# Fitting a minibinder to a bacterial epimerase

The target is a bacterial dTDP-4-dehydrorhamnose 3,5-epimerase: MKIENTPLEGAFVLIPRIYSDERGFLMESYRKDVLKRELGIDLEFVQDIHSRSVKNTLRGLHFQWDPLMGKLMRVTVGSAFLMAVDIRKDSPTLGRWFGLEASAENHKQVWAPAGFARGFCALTEVAEVQYKCTGIYNPACESGLRWDDPEIGIQWPVAEPLLSDKDSNAQTLAQWLARPESDYFKL

The starting design is a 91-residue minibinder: RSEAEAEEAFQEAFRRVSRRFTVILYNDADDFRFRSRDDDDGEEFVLTAETSSGREYPLYLRPDDDDDDEDEEREAVRELERAFRAFFRSR

Computed backbone of the complex, before any changes:
Amino acid sequence: MKIENTPLEGAFVLIPRIYSDERGFLMESYRKDVLKRELGIDLEFVQDIHSRSVKNTLRGLHFQWDPLMGKLMRVTVGSAFLMAVDIRKDSPTLGRWFGLEASAENHKQVWAPAGFARGFCALTEVAEVQYKCTGIYNPACESGLRWDDPEIGIQWPVAEPLLSDKDSNAQTLAQWLARPESDYFKL
Amino acid sequence: RSEAEAEEAFQEAFRRVSRRFTVILYNDADDFRFRSRDDDDGEEFVLTAETSSGREYPLYLRPDDDDDDEDEEREAVRELERAFRAFFRSR
């Protein structure tokens, strides 16, 4: 497994080793011992989520503050832009983002720990995104940020995304930071 | 041309380069730049993306084959830069 740094401390790109022959390929899509040894991630992944989206679907930005939730994201069908925003108070990169193309062909994965808001958009007619979570979903303690918050300034590779009502009406980063729950994500 | 055509051209170039590179978009750049940096050992090629502030992030190039792949990779990166400028400037 290859590990690549991102501009946001604590978030990483993971590229599994691929074993290929004329029948196809095999990869270890997740290894707890490797994540602990290479990244110091000593967290249990307790919930897996799978989504299927049509082209230009945008999901995000999502986060959960209790329990804290990190996400290891990958694309199993098609291609998607995977991204994360740093929402950790007192972080030198608060409000900054990064994103990359991940696909069934390049096998890239994104680790975004607790303290990041995560999202993606589908770049192919169908994209299936799977992610492993370090916390079980708690609807009382999850929230989101609007995809087009001008203070964040995300350069999405999709001009006219398909959004849920919830995602299209999400709060801004400034609004979230004014809430006492935002103190769950401090550096 | 049209925003839809520029979008599709960017998405296609982005996917094509991402087969062999990790291309990170991030908010320190109004634009992004690619810079080739040869490794002294000659076993890896390091291409860096540079922000307008001068901060660099390595894009790791691993030559699996001969020199022809290197030229194709550089051309693909230049094509991505052109498509990026066309799409994001049209917005």

The site centres on a target strand carrying W97, F98, G99 and L100. The binder's first strand pairs with it through a backbone hydrogen bond, placing side chains against target F81 and W97 on one side and P7 and F98 on the other. The binder's first helix runs from the target's P157 loop to E101, and its second helix also meets that loop.

All structures and outcomes here are a model's predictions, plausible but untested by experiment. Each step makes replacements in the best binder so far, called the reference.

## The paired strand and its neighbours

Step 1 changes N to I at position 27 and Y to F at position 57, making binding far less likely, by the model. In the reference, the binder's loop residue N27 hydrogen-bonds to the backbone of target W97, while Y57, on the third strand, touches target P7. Both replacements remove polar groups, but the variant has no reliable placement to show which matters.

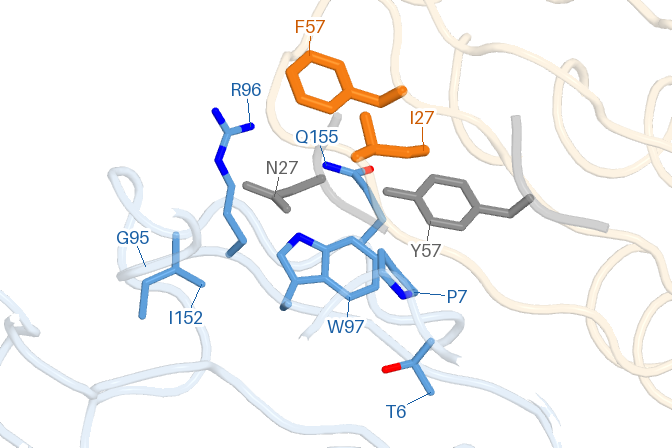
N to I at position 27 and Y to F at position 57 near target P7, R96 and W97, with old side chains gray, new ones orange and target residues blue. The close-ups each come from a single predicted structure, whose polar contacts are dashed; the discussion ignores those that don't recur across predictions.

Step 2 tries F to Q at position 14 and Y to T at position 26. A large drop in affinity is expected. On the first helix, F14 covers target F81, L100 and E101, whereas glutamine reaches only E101. On the strand, T26 trades contact with target F98 for a hydrogen bond to the W97 backbone. Uncovering hydrophobic surface is a plausible cost.

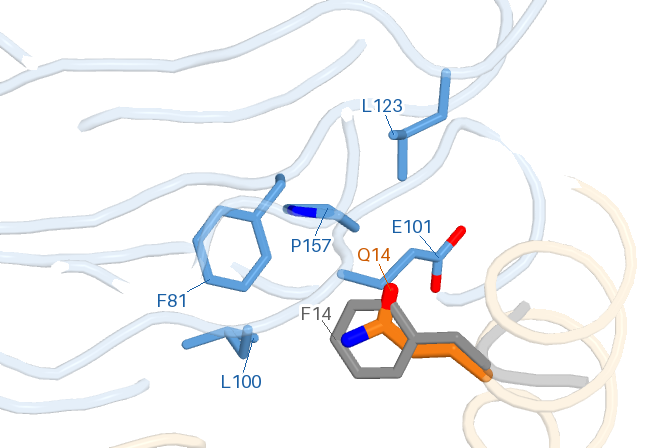
F to Q at position 14, near target F81, L100 and E101.

Step 3 pairs Y to T at position 26 with R to L at position 37, and is expected to enhance affinity. Threonine keeps tyrosine's contacts with target P7 and F98 and adds the bond to the W97 backbone. Loop position 37 makes no lasting contact either way, so T26 is the likelier contributor, and Q14 the likelier problem in step 2. Both replacements enter the reference.

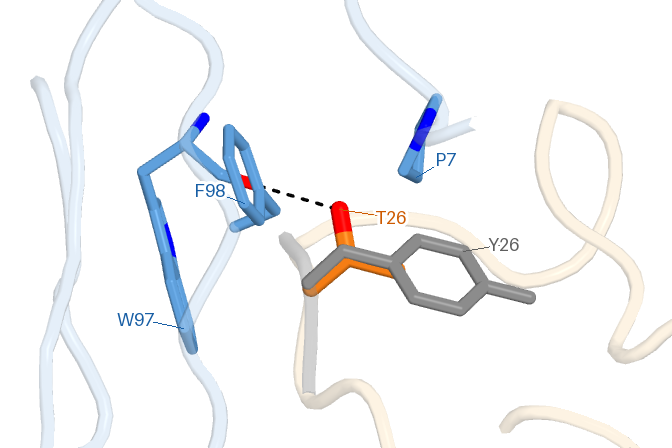
Y to T at position 26, near target P7, W97 and F98.

With I to F at position 24 and L to F at position 25, the step 4 design is much less likely to bind, by the model. F24 keeps target P7 and F98 and also reaches T6, V13 and L100, while F25 retains leucine's partners. Extra contacts need not mean a better fit; one ring may crowd the paired strands.

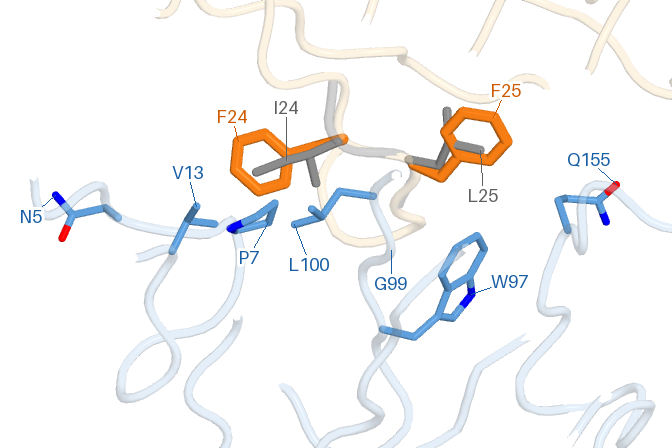
I to F at position 24 and L to F at position 25, near target P7, V13, W97 and L100.

## The first helix and the strand beside it

Step 5 makes S to R at position 18 and L to I at position 25, which is expected to reduce affinity sharply. The small S18 sits against target E101, its backbone bonded to K108, and L25 pairs with target G99. Added bulk or altered branching could disturb these close fits, though the model finds no dependable arrangement to inspect.

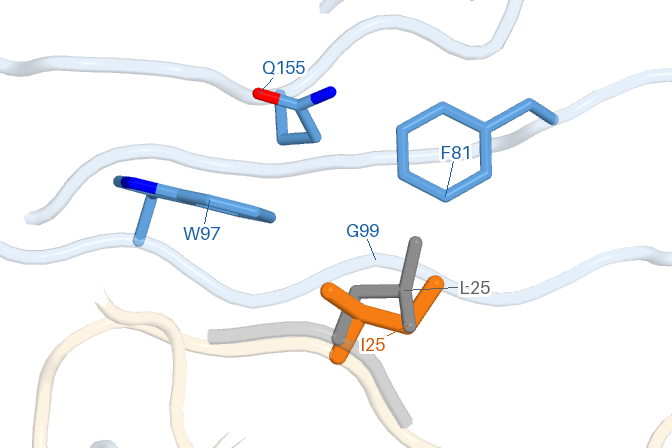
L to I at position 25, near target F81, W97 and G99.

Step 6 changes E to R at position 7 and R to K at position 15. By the model, binding becomes far less likely. In the reference helix, E7 hydrogen-bonds to the backbone of target A159, and R15 lies along target S79, E101 and T124. Arginine cannot replace glutamate as a hydrogen-bond acceptor, but the new complex is too uncertain to confirm that explanation.

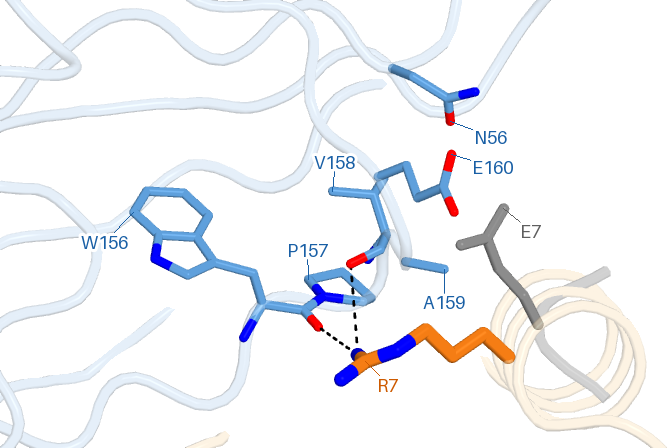
E to R at position 7, near target P157, V158 and A159.

In step 7, L to F at position 25 and F to H at position 34 make the design more likely to bind, by the model. F25 preserves the pairing with target G99 and the contacts with F81 and W97, and extends to Q155. Loop position 34 has no steady partner before or after. The ring plausibly suits this aromatic patch, which casts suspicion on F24 in step 4. Both replacements are kept.

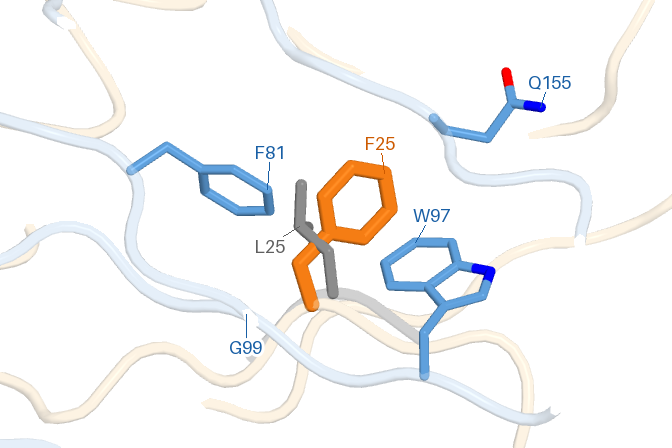
L to F at position 25, near target F81, W97 and Q155.

Step 8 combines R to L at position 15, I to Q at position 24 and R to H at position 35. Affinity is expected to fall steeply. The variant cannot be placed with confidence. Putting a polar amide where I24 meets target P7 and F98 may be costly, as may removing the arginines that touch target E101 and bond to the P7 backbone.

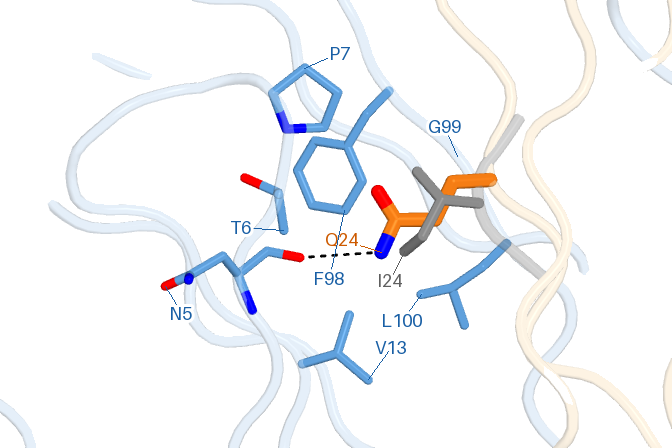
I to Q at position 24, near target P7, F98 and L100.

## Around target W97 and F98

Step 9 brings F to V at position 25, Y to G at position 57 and F to Y at position 87, together expected to reduce affinity. Valine falls short of target Q155, and glycine gives up the hold that Y57 now has on target W97 and Q155. On the second helix, Y87 adds hydrogen bonds to the target backbone at V158 and A159, apparently too little to compensate.

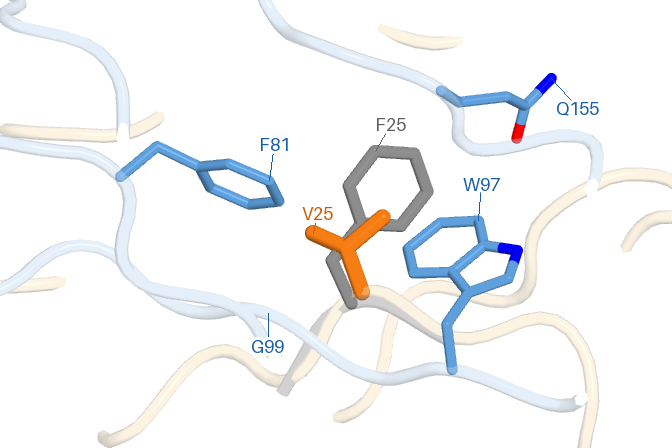
F to V at position 25, near target F81, W97 and Q155.

After N to Y at position 27 and R to H at position 62, the step 10 design is less likely to bind, by the model. Y27 touches target P7 and R96 but loses the bond to the W97 backbone. On the third strand, H62 makes a hydrogen bond to target E4 in place of a salt bridge. Either loss could matter.

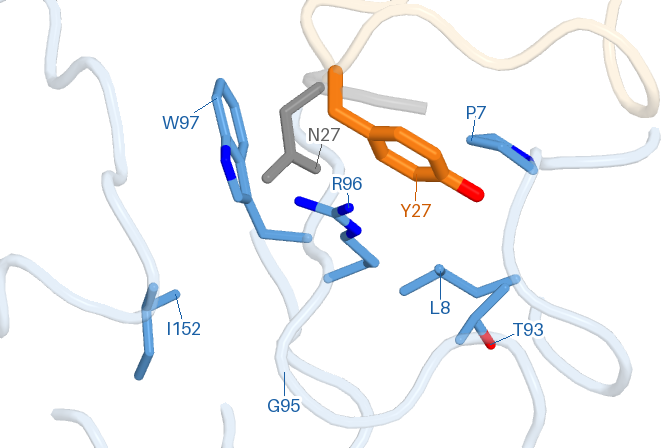
N to Y at position 27, near target P7, R96 and W97.

Step 11 changes F to Y at positions 14 and 25, and D to K at position 38. This is expected to reduce affinity greatly, and no trustworthy complex emerges. Both phenylalanines lie against target F81 in the reference, where added hydroxyls might be buried without partners. The loop residue D38 has no regular target contact, though reversing its charge could also contribute.

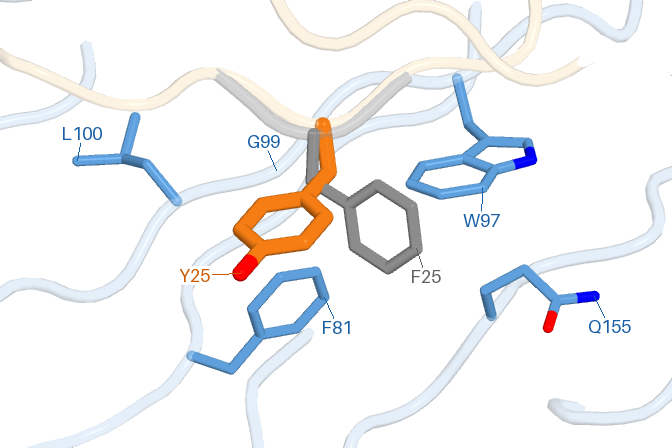
F to Y at position 25, near target F81, W97 and Q155.

Step 12, R to D at position 19 with T to A at position 26, leaves predicted affinity about the same, and the reference stands. The first helix loses its salt bridge to target E105, and A26 keeps only target F98. A new salt bridge from binder D31 to target R96 may offset the losses, or the lost contacts may simply be dispensable.

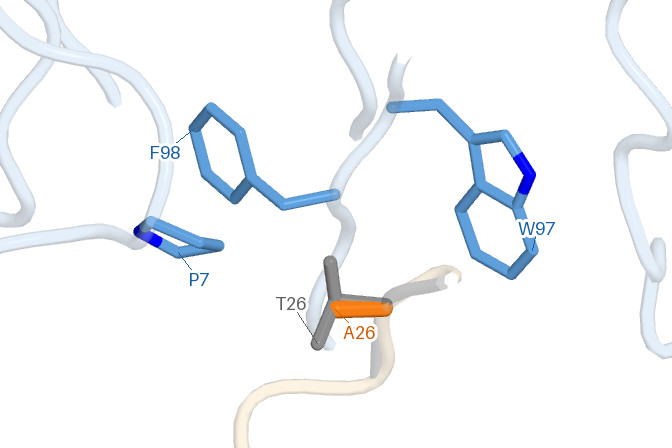
T to A at position 26, near target P7, W97 and F98.

Step 13 makes I to V at position 24 and Y to N at position 57. The model rates binding far less likely. Valine, one carbon smaller, keeps target P7 but loses F98. N57 still bonds to target Q155 but no longer touches W97. Both withdraw from the target's aromatic residues, which may explain the size of the drop.

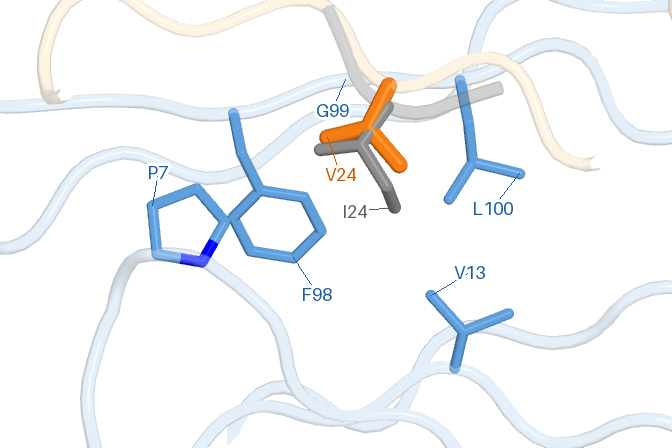
I to V at position 24, near target P7 and F98.

## From the P157 loop to K108

Step 14 introduces E to L at position 7, F to W at position 21 and R to A at position 89, and is expected to enhance affinity. L7 gives up the hydrogen bond to target A159 and rests against P157, V158 and A159, a nonpolar stretch that should suit leucine. W21 keeps the backbone bond to target K108, and position 89, on the second helix, stays out of steady contact. No replacement can be credited alone, and all three carry forward.

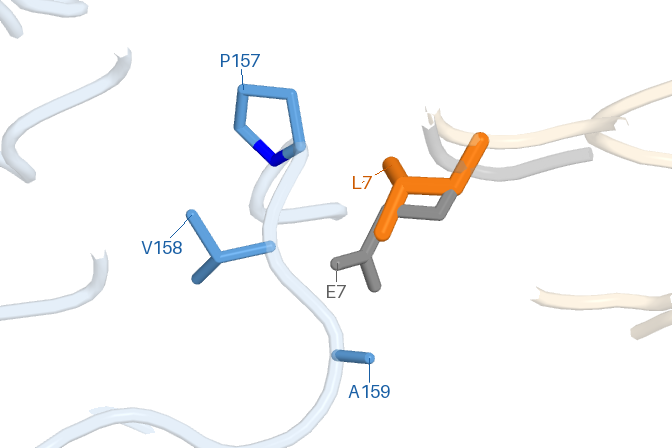
E to L at position 7, near target P157, V158 and A159.

In step 15, R to N at position 19 and F to M at position 25 make binding much less likely, by the model. N19 turns the salt bridge with target E105 into a hydrogen bond, and methionine loses target Q155. Since step 12 tolerates losing that bridge, exchanging the rigid ring for a flexible chain seems the likelier cause.

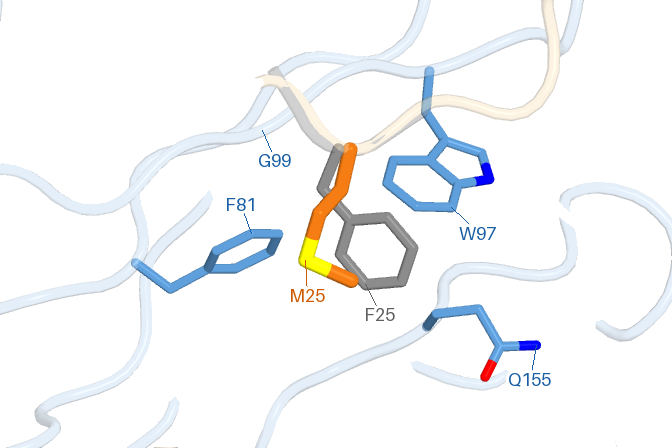
F to M at position 25, near target F81, W97 and Q155.

Step 16 tries F to R at position 14 and L to K at position 37. Reduced affinity is expected. R14 keeps target F81 but loses L100 and E101, while K37 only grazes the target. Binder R15 gains a salt bridge to target E101, yet, as in step 2, a polar residue at position 14 seems poorly matched to this hydrophobic patch.

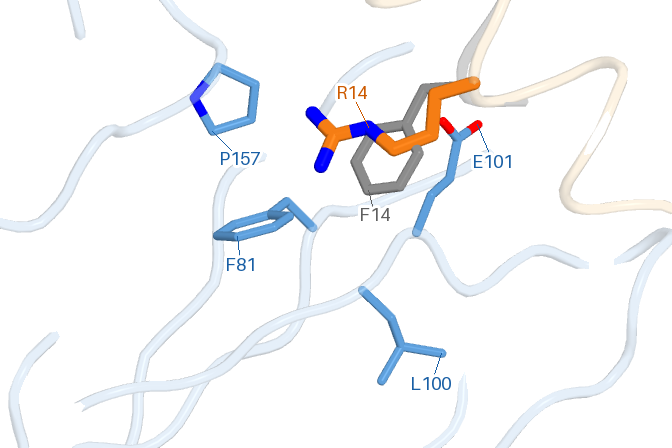
F to R at position 14, near target F81, L100 and E101.

Step 17 changes S to Y at position 18 and R to Q at position 35, leaving the design far less likely to bind, by the model. In the reference, the backbone of S18 bonds to target N106 and K108, and R35 to target N5 and P7. The variant's placement is unresolved, but as in step 5, a large residue at position 18 may hold the helix away.

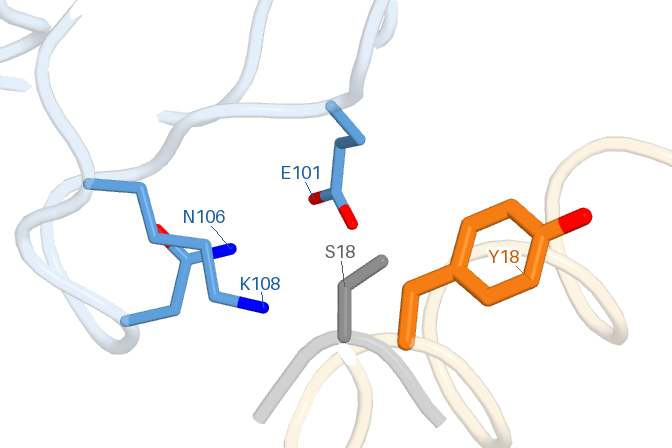
S to Y at position 18, near target E101, N106 and K108.

## The whole interface

The best design comes from step 14 and is far more likely to bind than the start, by the model. It carries the replacements L7, W21, F25, T26, H34, L37 and A89.

Its sequence is: RSEAEALEAFQEAFRRVSRRWTVIFTNDADDFRHRSLDDDDGEEFVLTAETSSGREYPLYLRPDDDDDDEDEEREAVRELERAFRAFFASR

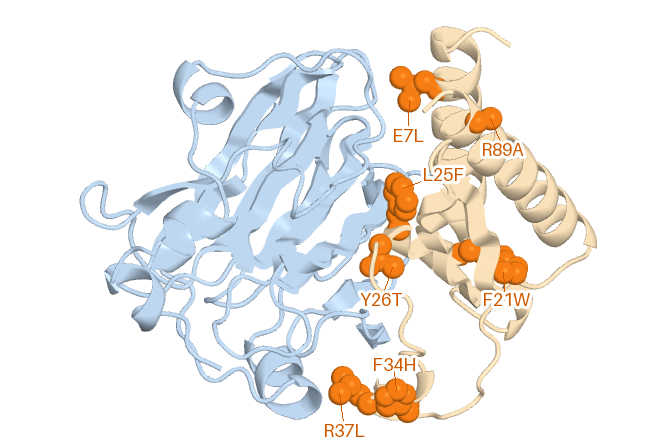
The final complex, with the target pale blue, the binder pale orange and side chains that differ from the start as orange spheres.

The predictions favor a binder strand paired with target G99 and surrounded by closely fitted hydrophobic side chains. That means phenylalanine at 25 against target F81 and W97, phenylalanine at 14 over target F81 and L100, and isoleucine at 24 against target P7 and F98. Tyrosine at 57 beside target W97 and Q155, and leucine at 7 on the target's P157 loop, extend this surface.

Around that core, they favor small residues at 18 and 26, asparagine at 27 bonding to the target backbone, and arginines at 35 and 62 facing target P7 and E4. Because replacements come in groups, these preferences remain inferences. The changes the predictions disfavor are polar residues at 14, bulk at 18, a different size or polarity at 24, and removing or hydroxylating the ring at 25.